The target is the ATP synthase F1 complex delta/epsilon subunit N-terminal domain-containing protein from Omnitrophica bacterium.

Target sequence: MKLIILTSRERLYRDEVKEAILPGRDGELSVWDFHQPFLCRLRRGYIEAVKPGAGSARPARLFLVKDGLAKMRGNVLTVLAEV

Starting minibinder sequence: MSDERIDALLDEALEELIARLKEVLAKAPGGERVDPALLEEAIESARAELAAIKRMAEEKNWSEEELKAYLKLWIEMELDFIRNFIEEELRRSQ

Modelled complex:
Amino acid sequence: MKLIILTSRERLYRDEVKEAILPGRDGELSVWDFHQPFLCRLRRGYIEAVKPGAGSARPARLFLVKDGLAKMRGNVLTVLAEV
Amino acid sequence: MSDERIDALLDEALEELIARLKEVLAKAPGGERVDPALLEEAIESARAELAAIKRMAEEKNWSEEELKAYLKLWIEMELDFIRNFIEEELRRSQ
């Protein structure tokens, strides 16, 4: 699945990921390929981007956000983040 | 900022998004093969997203400039999504 993270100042991330873990207002949300469509408000916390191909390896990127809006549609996860 | 001004900016952003989406679909190679329902789906999704942006702007007490900057970013995001979708459709049709 493609993960895109944008802020008002810059694009923080655009790449293929195996999983994204979001700090949703209703709790932590794990997003995988072909997850059903959703719109979710974020809370302060970390977005974790887990790269593919990591058998026992755990290549992850972390993005600290204060707030945001995450949208899943068409196997693309897009985040408008406040940092 | 007044509620009426927030609503006006949201309406302007939606109007701009719709015009820009139609332009991208009309200009892109293979854009005519894109299902017309995709545009309607994008508009419906955009209304829900704008409602969320309004709640965020009210909660954070954004200035007009802050809301405008966020709406420009939101439009760019939707356009990037559509361009990526068109590129994937073209790649699959080869």
């Amino acid at each position: 699945m493609k993960l895109i993270i944008l802020t008002s100042r810059e694009r923080l991330y655009r790449d293929e990921v195996k999983e994204a873990i979001l700090p949703g207002r209703d709790g932590e949300l794990s997003v995988w390929d072909f997850h059903q469509p959703f719109l979710c408000r974020l809370r302060r916390g970390y977005i974790e981007a887990v790269k593919p191909g990591a058998g026992s390896a755990r290549p992850a990127r972390l993005f600290l956000v204060k707030d945001g809006l995450a949208k899943m549609r068409g196997n693309v996860l897009t985040v408008l983040a406040e940092v | 900022m007044s509620d009426e001004r927030i609503d006006a900016l949201l309406d302007e952003a939606l109007e701009e998004l719709i015009a820009r989406l139609k332009e991208v679909l009309a200009k892109a190679p293979g854009g005519e093969r894109v299902d017309p329902a995709l545009l309607e789906e994008a508009i419906e999704s955009a209304r829900a997203e704008l409602a969320a942006i309004k709640r965020m702007a009210e909660e954070k007490n954004w200035s007009e400039e802050e809301l405008k900057a966020y709406l420009k970013l939101w439009i760019e995001m939707e356009l990037d999504f559509i361009r990526n979708f068109i590129e994937e459709e073209l790649r699959r049709s080869q």

All structures and effects described here come from computation, not from experiment.

## Variant 1

The A52F/E76F/E78M variant is predicted to bind less strongly than the starting design, which remains the parent sequence. In the parent, binder A52 rests against target L69, and binder E78 pairs with target K71 and R73. The variant cannot be placed reliably, so crowding at position 52 and lost charge at 78 are only possible causes.

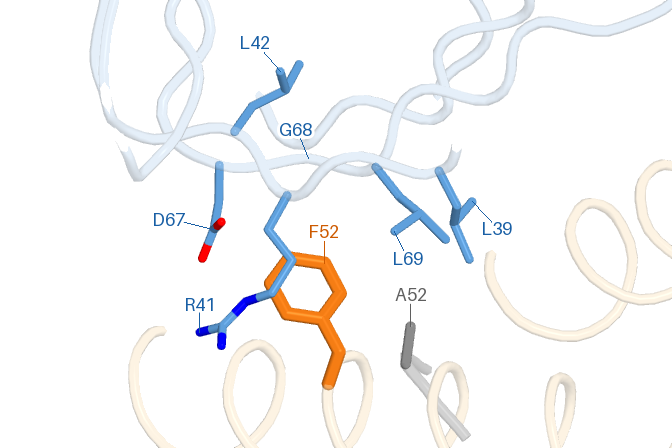
A52F near target L39, R41 and L69, with the old side chain gray, the new one orange and target residues blue. These views use one predicted model apiece and draw its polar contacts as dashes; a bond that most other predictions lack is treated as absent in the text.

## Variant 2

With A42E and Y70M, predicted binding is enhanced, and this becomes the parent sequence. Binder E42 forms salt bridges with target K71 and R73, and neighboring E41 gains one to R73. Binder M70 still packs against target L80 but lacks the tyrosine's hydrogen bond to its backbone. The added charge pairing plausibly drives the gain, though neither substitution is tested alone.

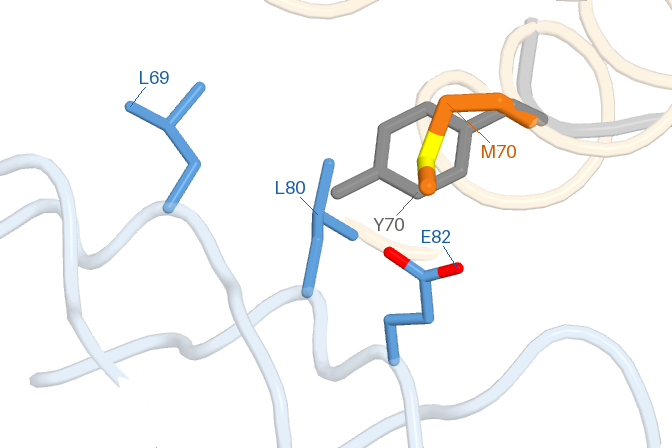
Y70M near target L69, L80 and E82.

## Variant 3

According to the prediction, the E42W/M56N variant binds far worse than the parent sequence and is dropped. No reliable complex emerges. Tryptophan cannot form E42's salt bridges, and short, polar asparagine may be a poor replacement for methionine against target R41 and G68.

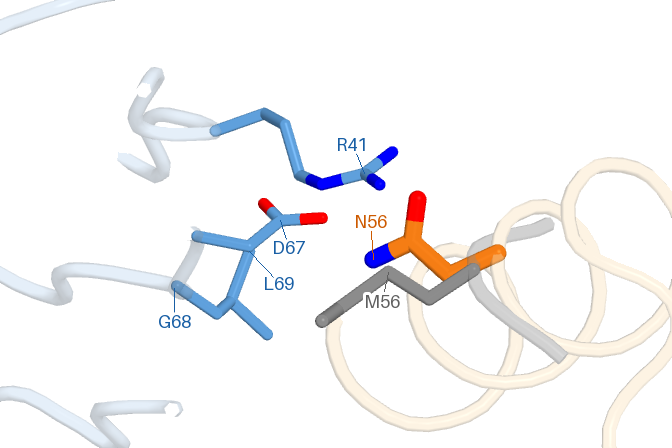
M56N, overlaid on the parent's pose, near target R41 and G68.

## Variant 4

Relative to the parent sequence, S45E and N84D seem to disfavor the modelled complex, and neither is kept. Binder E45 pairs with target R73, but three binder-to-target salt bridges disappear: E41 to R73, E42 to K71 and K60 to D67. Position 84 also loses contact with target K2. The new glutamate may compete with its acidic neighbors.

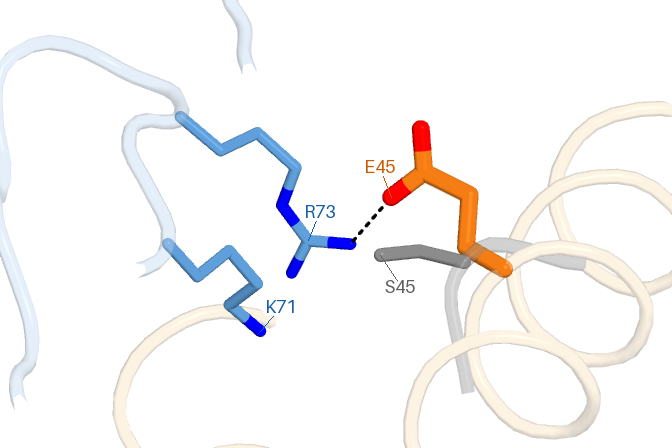
S45E near target K71 and R73.

## Variant 5

E42L and M56E in the binding region are predicted to disfavor binding greatly, so the parent stands. The variant has no dependable pose. Leucine removes the charge facing target K71 and R73, while a glutamate at 56 might be repelled by target D67.

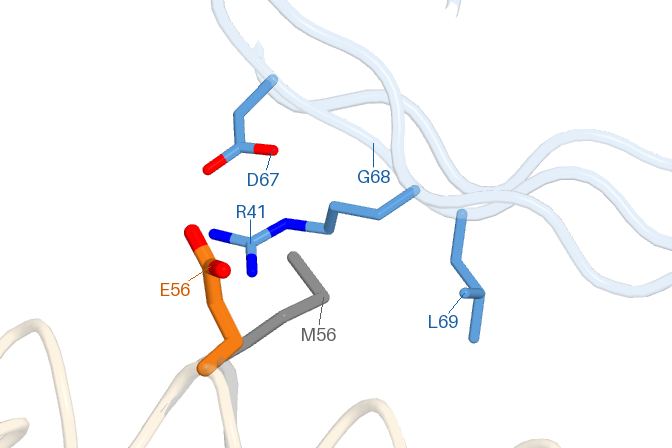
M56E, overlaid on the parent's pose, near target R41 and D67.

## Variant 6

The L38Q/M56G/F81Y variant is expected to bind much less strongly and is set aside. Binder positions 38 and 81 keep their contacts, which points to the missing methionine as the likely cause. Glycine has no side chain to lay against target R41 and G68, and other contacts vanish too, including binder E59's salt bridge to R41.

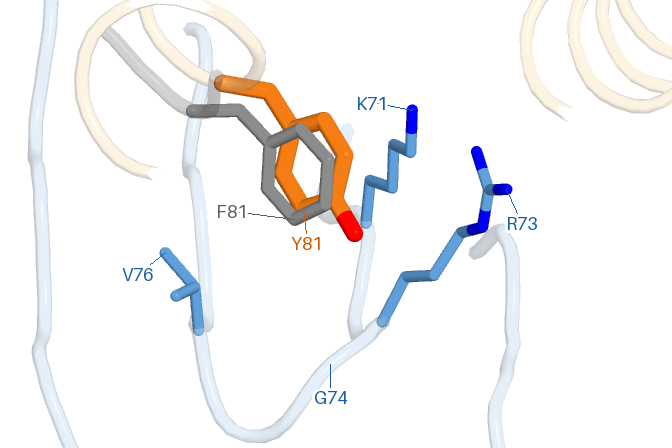
F81Y near target R73 and V76.

## Variant 7

In the presence of A52I, W62Y and I75K, modelled binding appears enhanced, and all three carry forward. Where alanine reaches only target L69, the larger, branched I52 also meets L39 and R41, probably filling this patch better. Binder E49 and I53 now pack against L69 too. In the binder's loop, Y62 adds a hydrogen bond to target E82, while position 75 makes no lasting contact.

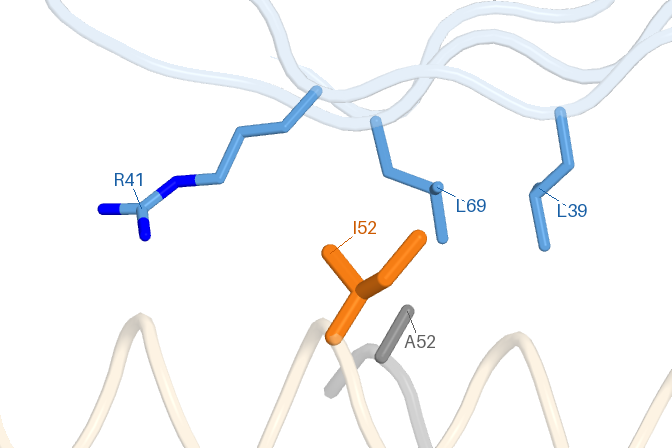
A52I near target L39, R41 and L69.

## Variant 8

By prediction, the E49R/R55E/L73E variant binds far worse than the parent sequence, which is retained. It cannot be positioned with confidence. In the parent, binder E49 pairs with target K71, so arginine would likely turn attraction into repulsion. L73E also puts a charge where leucine meets target L6, T7 and S8.

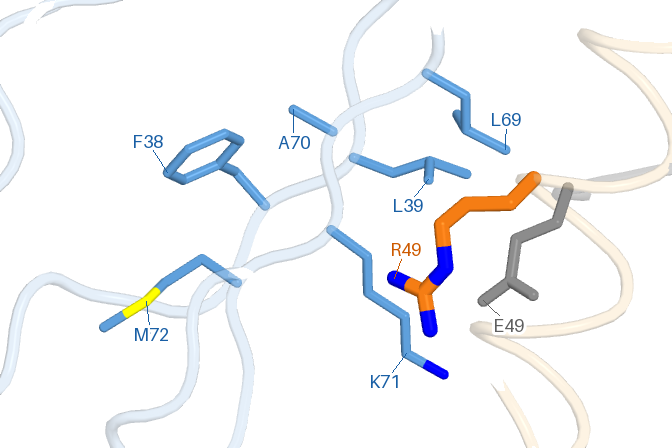
E49R, overlaid on the parent's pose, near target L39, L69 and K71.

## Variant 9

Compared with the parent sequence, E42A, I52A and Y62W strongly disfavor predicted complex formation and are discarded. Each restores a starting residue. Position 42 loses its salt bridges, 52 retreats to target L69 alone, and 62 loses its hydrogen bond to target E82. This supports the joint value of these contacts without ranking them.

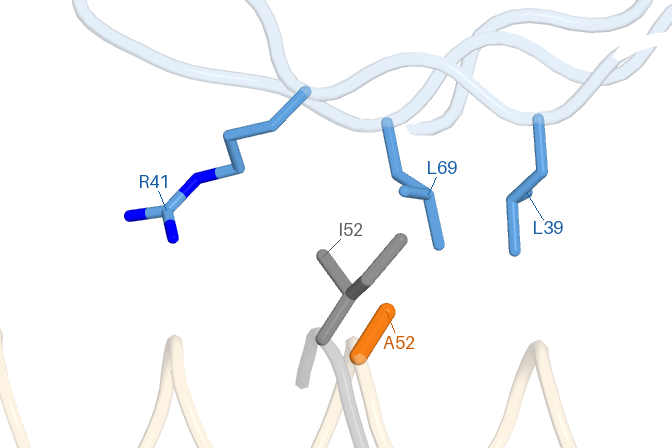
I52A near target L39, R41 and L69.

## Variant 10

R55L, L73F and E88M disfavor computed binding, leaving the parent unchanged. Binder F73 extends its reach to target R9 and E10, and binder M88 meets target G74. However, binder M77 loses its packing against target K71 and L80, so the new contacts may come at the expense of more useful ones.

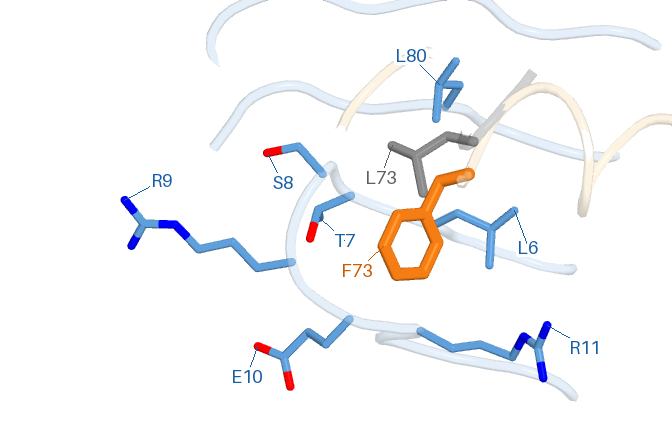
L73F near target L6, T7, S8, R9 and E10.

## Variant 11

The E42P/K60V/D80E variant is predicted to bind much less strongly and is not adopted. Its placement is uncertain. Proline removes the acid facing target K71 and R73 and may distort the binder's second helix, while valine cannot reproduce K60's salt bridge to target D67.

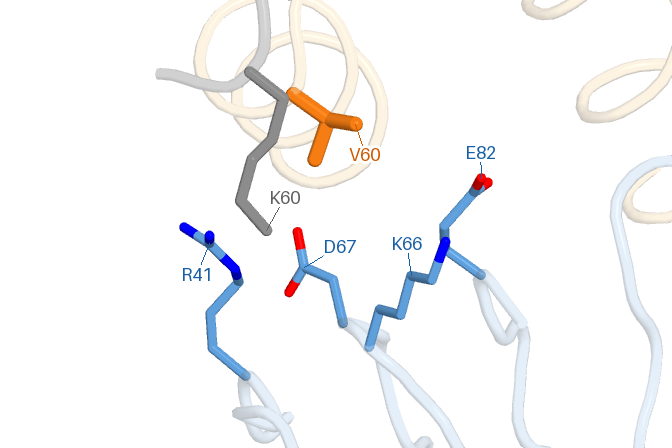
K60V near target R41, K66, D67 and E82.

## Variant 12

With E42T, F81Y and N84T, predicted binding appears about the same, and the parent stays. Binder T42 trades its salt bridges for a hydrogen bond to target R73, binder E41 loses its bridge, and T84 makes no stable contact. Binder Y81 may compensate by hydrogen bonding to target T78 and the backbone of K71 and V76.

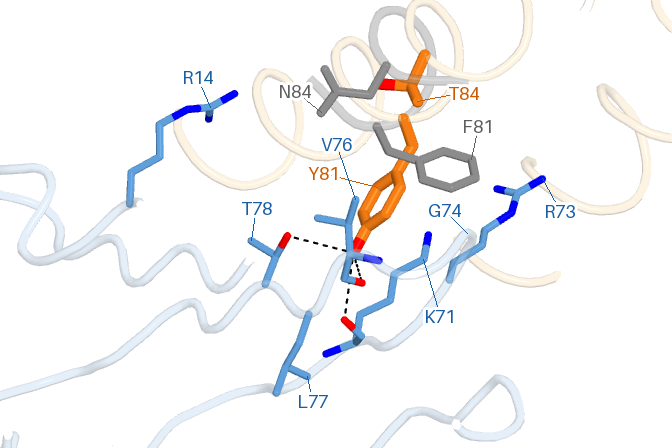
F81Y and N84T near target K71, R73, V76 and T78.

## Variant 13

According to the prediction, the E49K/I53M variant binds far worse than the parent sequence and is dropped. No trustworthy pose is found. A positive residue again replaces the acid paired with target K71, suggesting repulsion, although changing binder I53, which lies against target L69, could contribute.

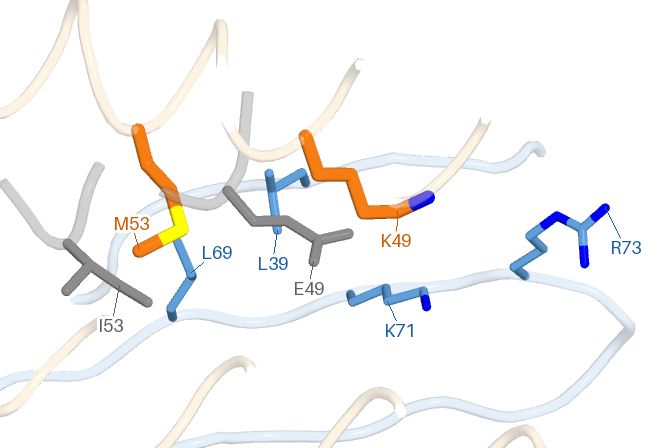
E49K and I53M near target L39, L69 and K71.

## Variant 14

Relative to the parent sequence, M77L and E78Q seem to disfavor the modelled complex and are not kept. Binder position 77 shifts from target K71 and T78 toward I4 and L6, retaining L80. Neutral Q78 offers target K71 a hydrogen bond in place of a salt bridge, possibly a poorer match for this basic patch.

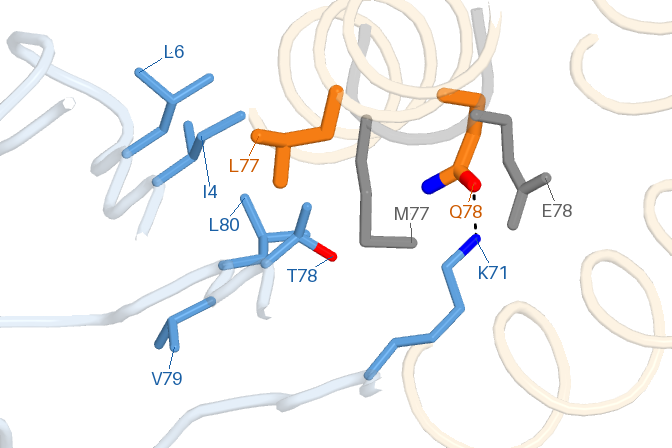
M77L and E78Q near target I4, L6, K71 and L80.

## Variant 15

D35S, R55E and L73A favor predicted binding, and all three enter the parent sequence. Binder R55 only grazes the like-charged target R41, whereas E55 forms a salt bridge with it, a plausible source of the gain. Binder A73 gives up most of leucine's packing, and M77 gains target L6 while leaving K71 and L80. Binder position 35 has no steady partner before or after.

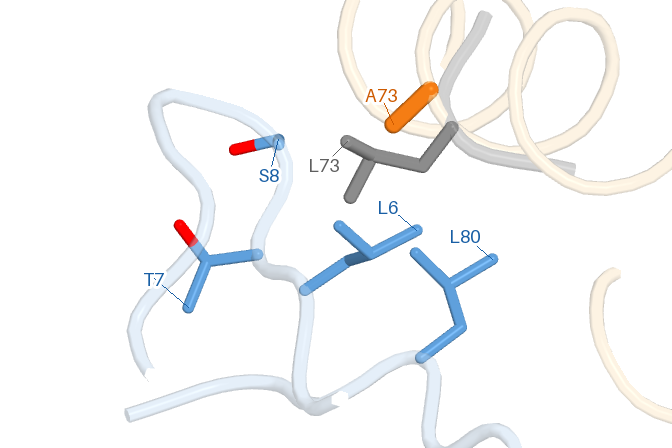
L73A near target L6, T7, S8 and L80.

## Variant 16

The D3E/L10V variant is expected to bind about as strongly as the parent sequence, which is retained. Both positions lie in the binder's first helix and make no lasting target contact. Elsewhere, binder E55 gains a salt bridge to target R25 as binder E42 loses one to target K71.

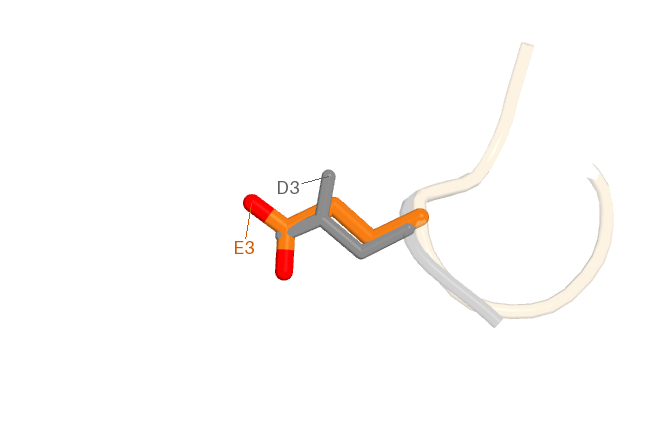
D3E, with no target residue close enough to draw.

## Variant 17

In the presence of L38F, A73Q and F81L, modelled binding appears essentially unaffected, and none is adopted. Binder F38 packs against target R73, Q73 meets target T7 and S8, and position 81 switches from target R73 to K71. These sites seem to tolerate some variety.

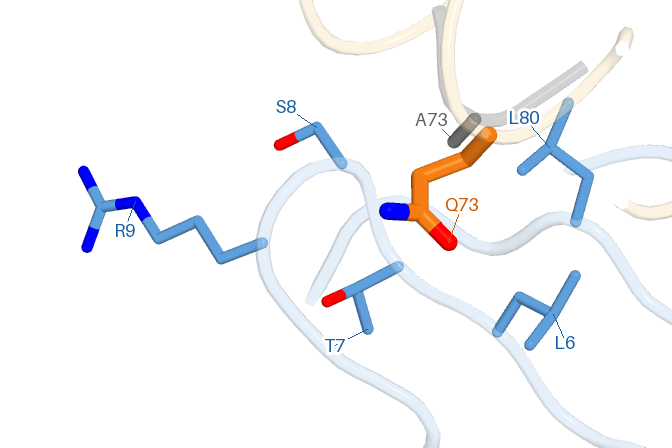
A73Q near target L6, T7 and S8.

## Variant 18

By prediction, the S45E/F85G variant binds worse than the parent sequence and is set aside. Binder E45 again pairs with target R73 while binder E41 and E42 each lose a salt bridge, and extra packing by F81 apparently does not compensate. Position 85 has no stable target contact, but glycine there may loosen the binder's third helix.

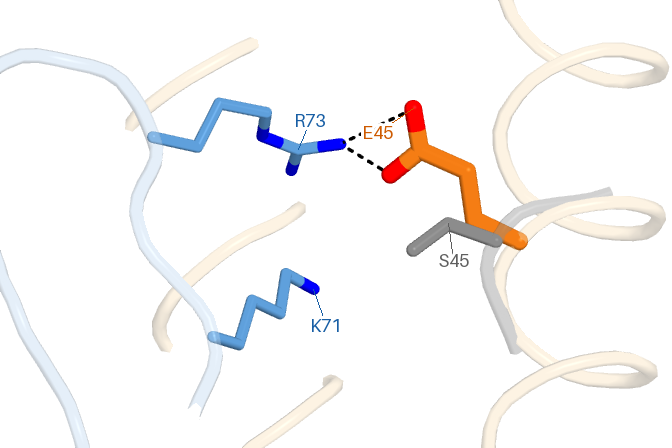
S45E near target K71 and R73.

## Variant 19

Compared with the parent sequence, A48Y, I52W and E78W strongly disfavor predicted complex formation and are discarded. Binder Y48 and W52 make new contacts around target L69, but binder I53 loses its hold on L69 and M56 leaves target R41, suggesting that the large rings displace their neighbors. Binder W78 also forfeits the salt bridge to target K71.

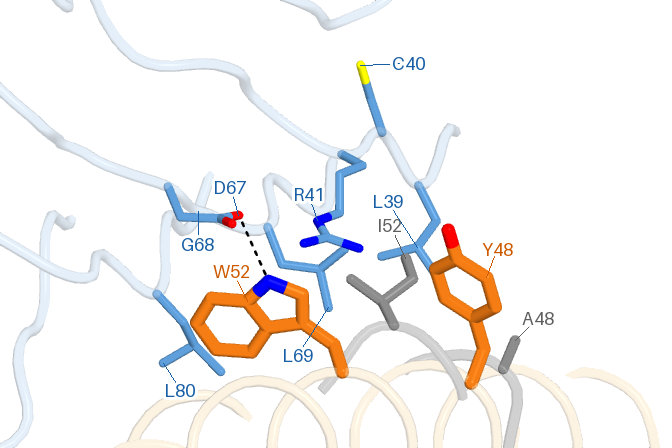
I52W and A48Y near target L39, R41, D67 and L69.

## The best design and what the target favors

Variant 15 is the best design, with a confidently modelled interface and far better predicted binding than the start. It carries D35S, A42E, A52I, R55E, W62Y, Y70M, L73A and I75K.

Final sequence: MSDERIDALLDEALEELIARLKEVLAKAPGGERVSPALLEEEIESARAELAIIKEMAEEKNYSEEELKAMLKAWKEMELDFIRNFIEEELRRSQ

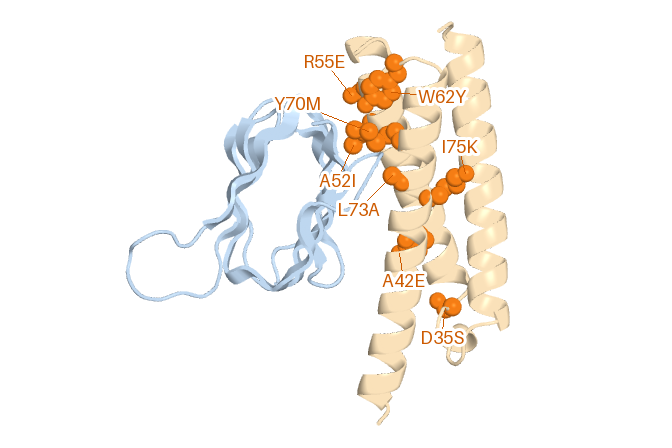
The final complex, with the target pale blue, the binder pale orange and side chains that differ from the start as orange spheres.

Because substitutions come in groups, preferences at single positions are inferences. The predictions favor acids facing the target's two basic patches: binder E41, E42, E49 and E78 toward K71 and R73, and binder E55 and E59 toward the R25/R41 patch. They also favor medium-sized hydrophobic side chains at binder 52, 53 and 56, covering target L39, R41, G68 and L69. Binder M70, W74 and M77 add nonpolar packing across target L80, L6 and T78, while binder K60 and Y62 supply polar partners for target D67 and E82.

The predictions argue against a positive charge at binder 49, an extra acid at 45, a large aromatic ring at 52, glycine or a polar residue at 56, and removal of the charge at 78. Added contacts alone are not enough, especially when they displace existing ones.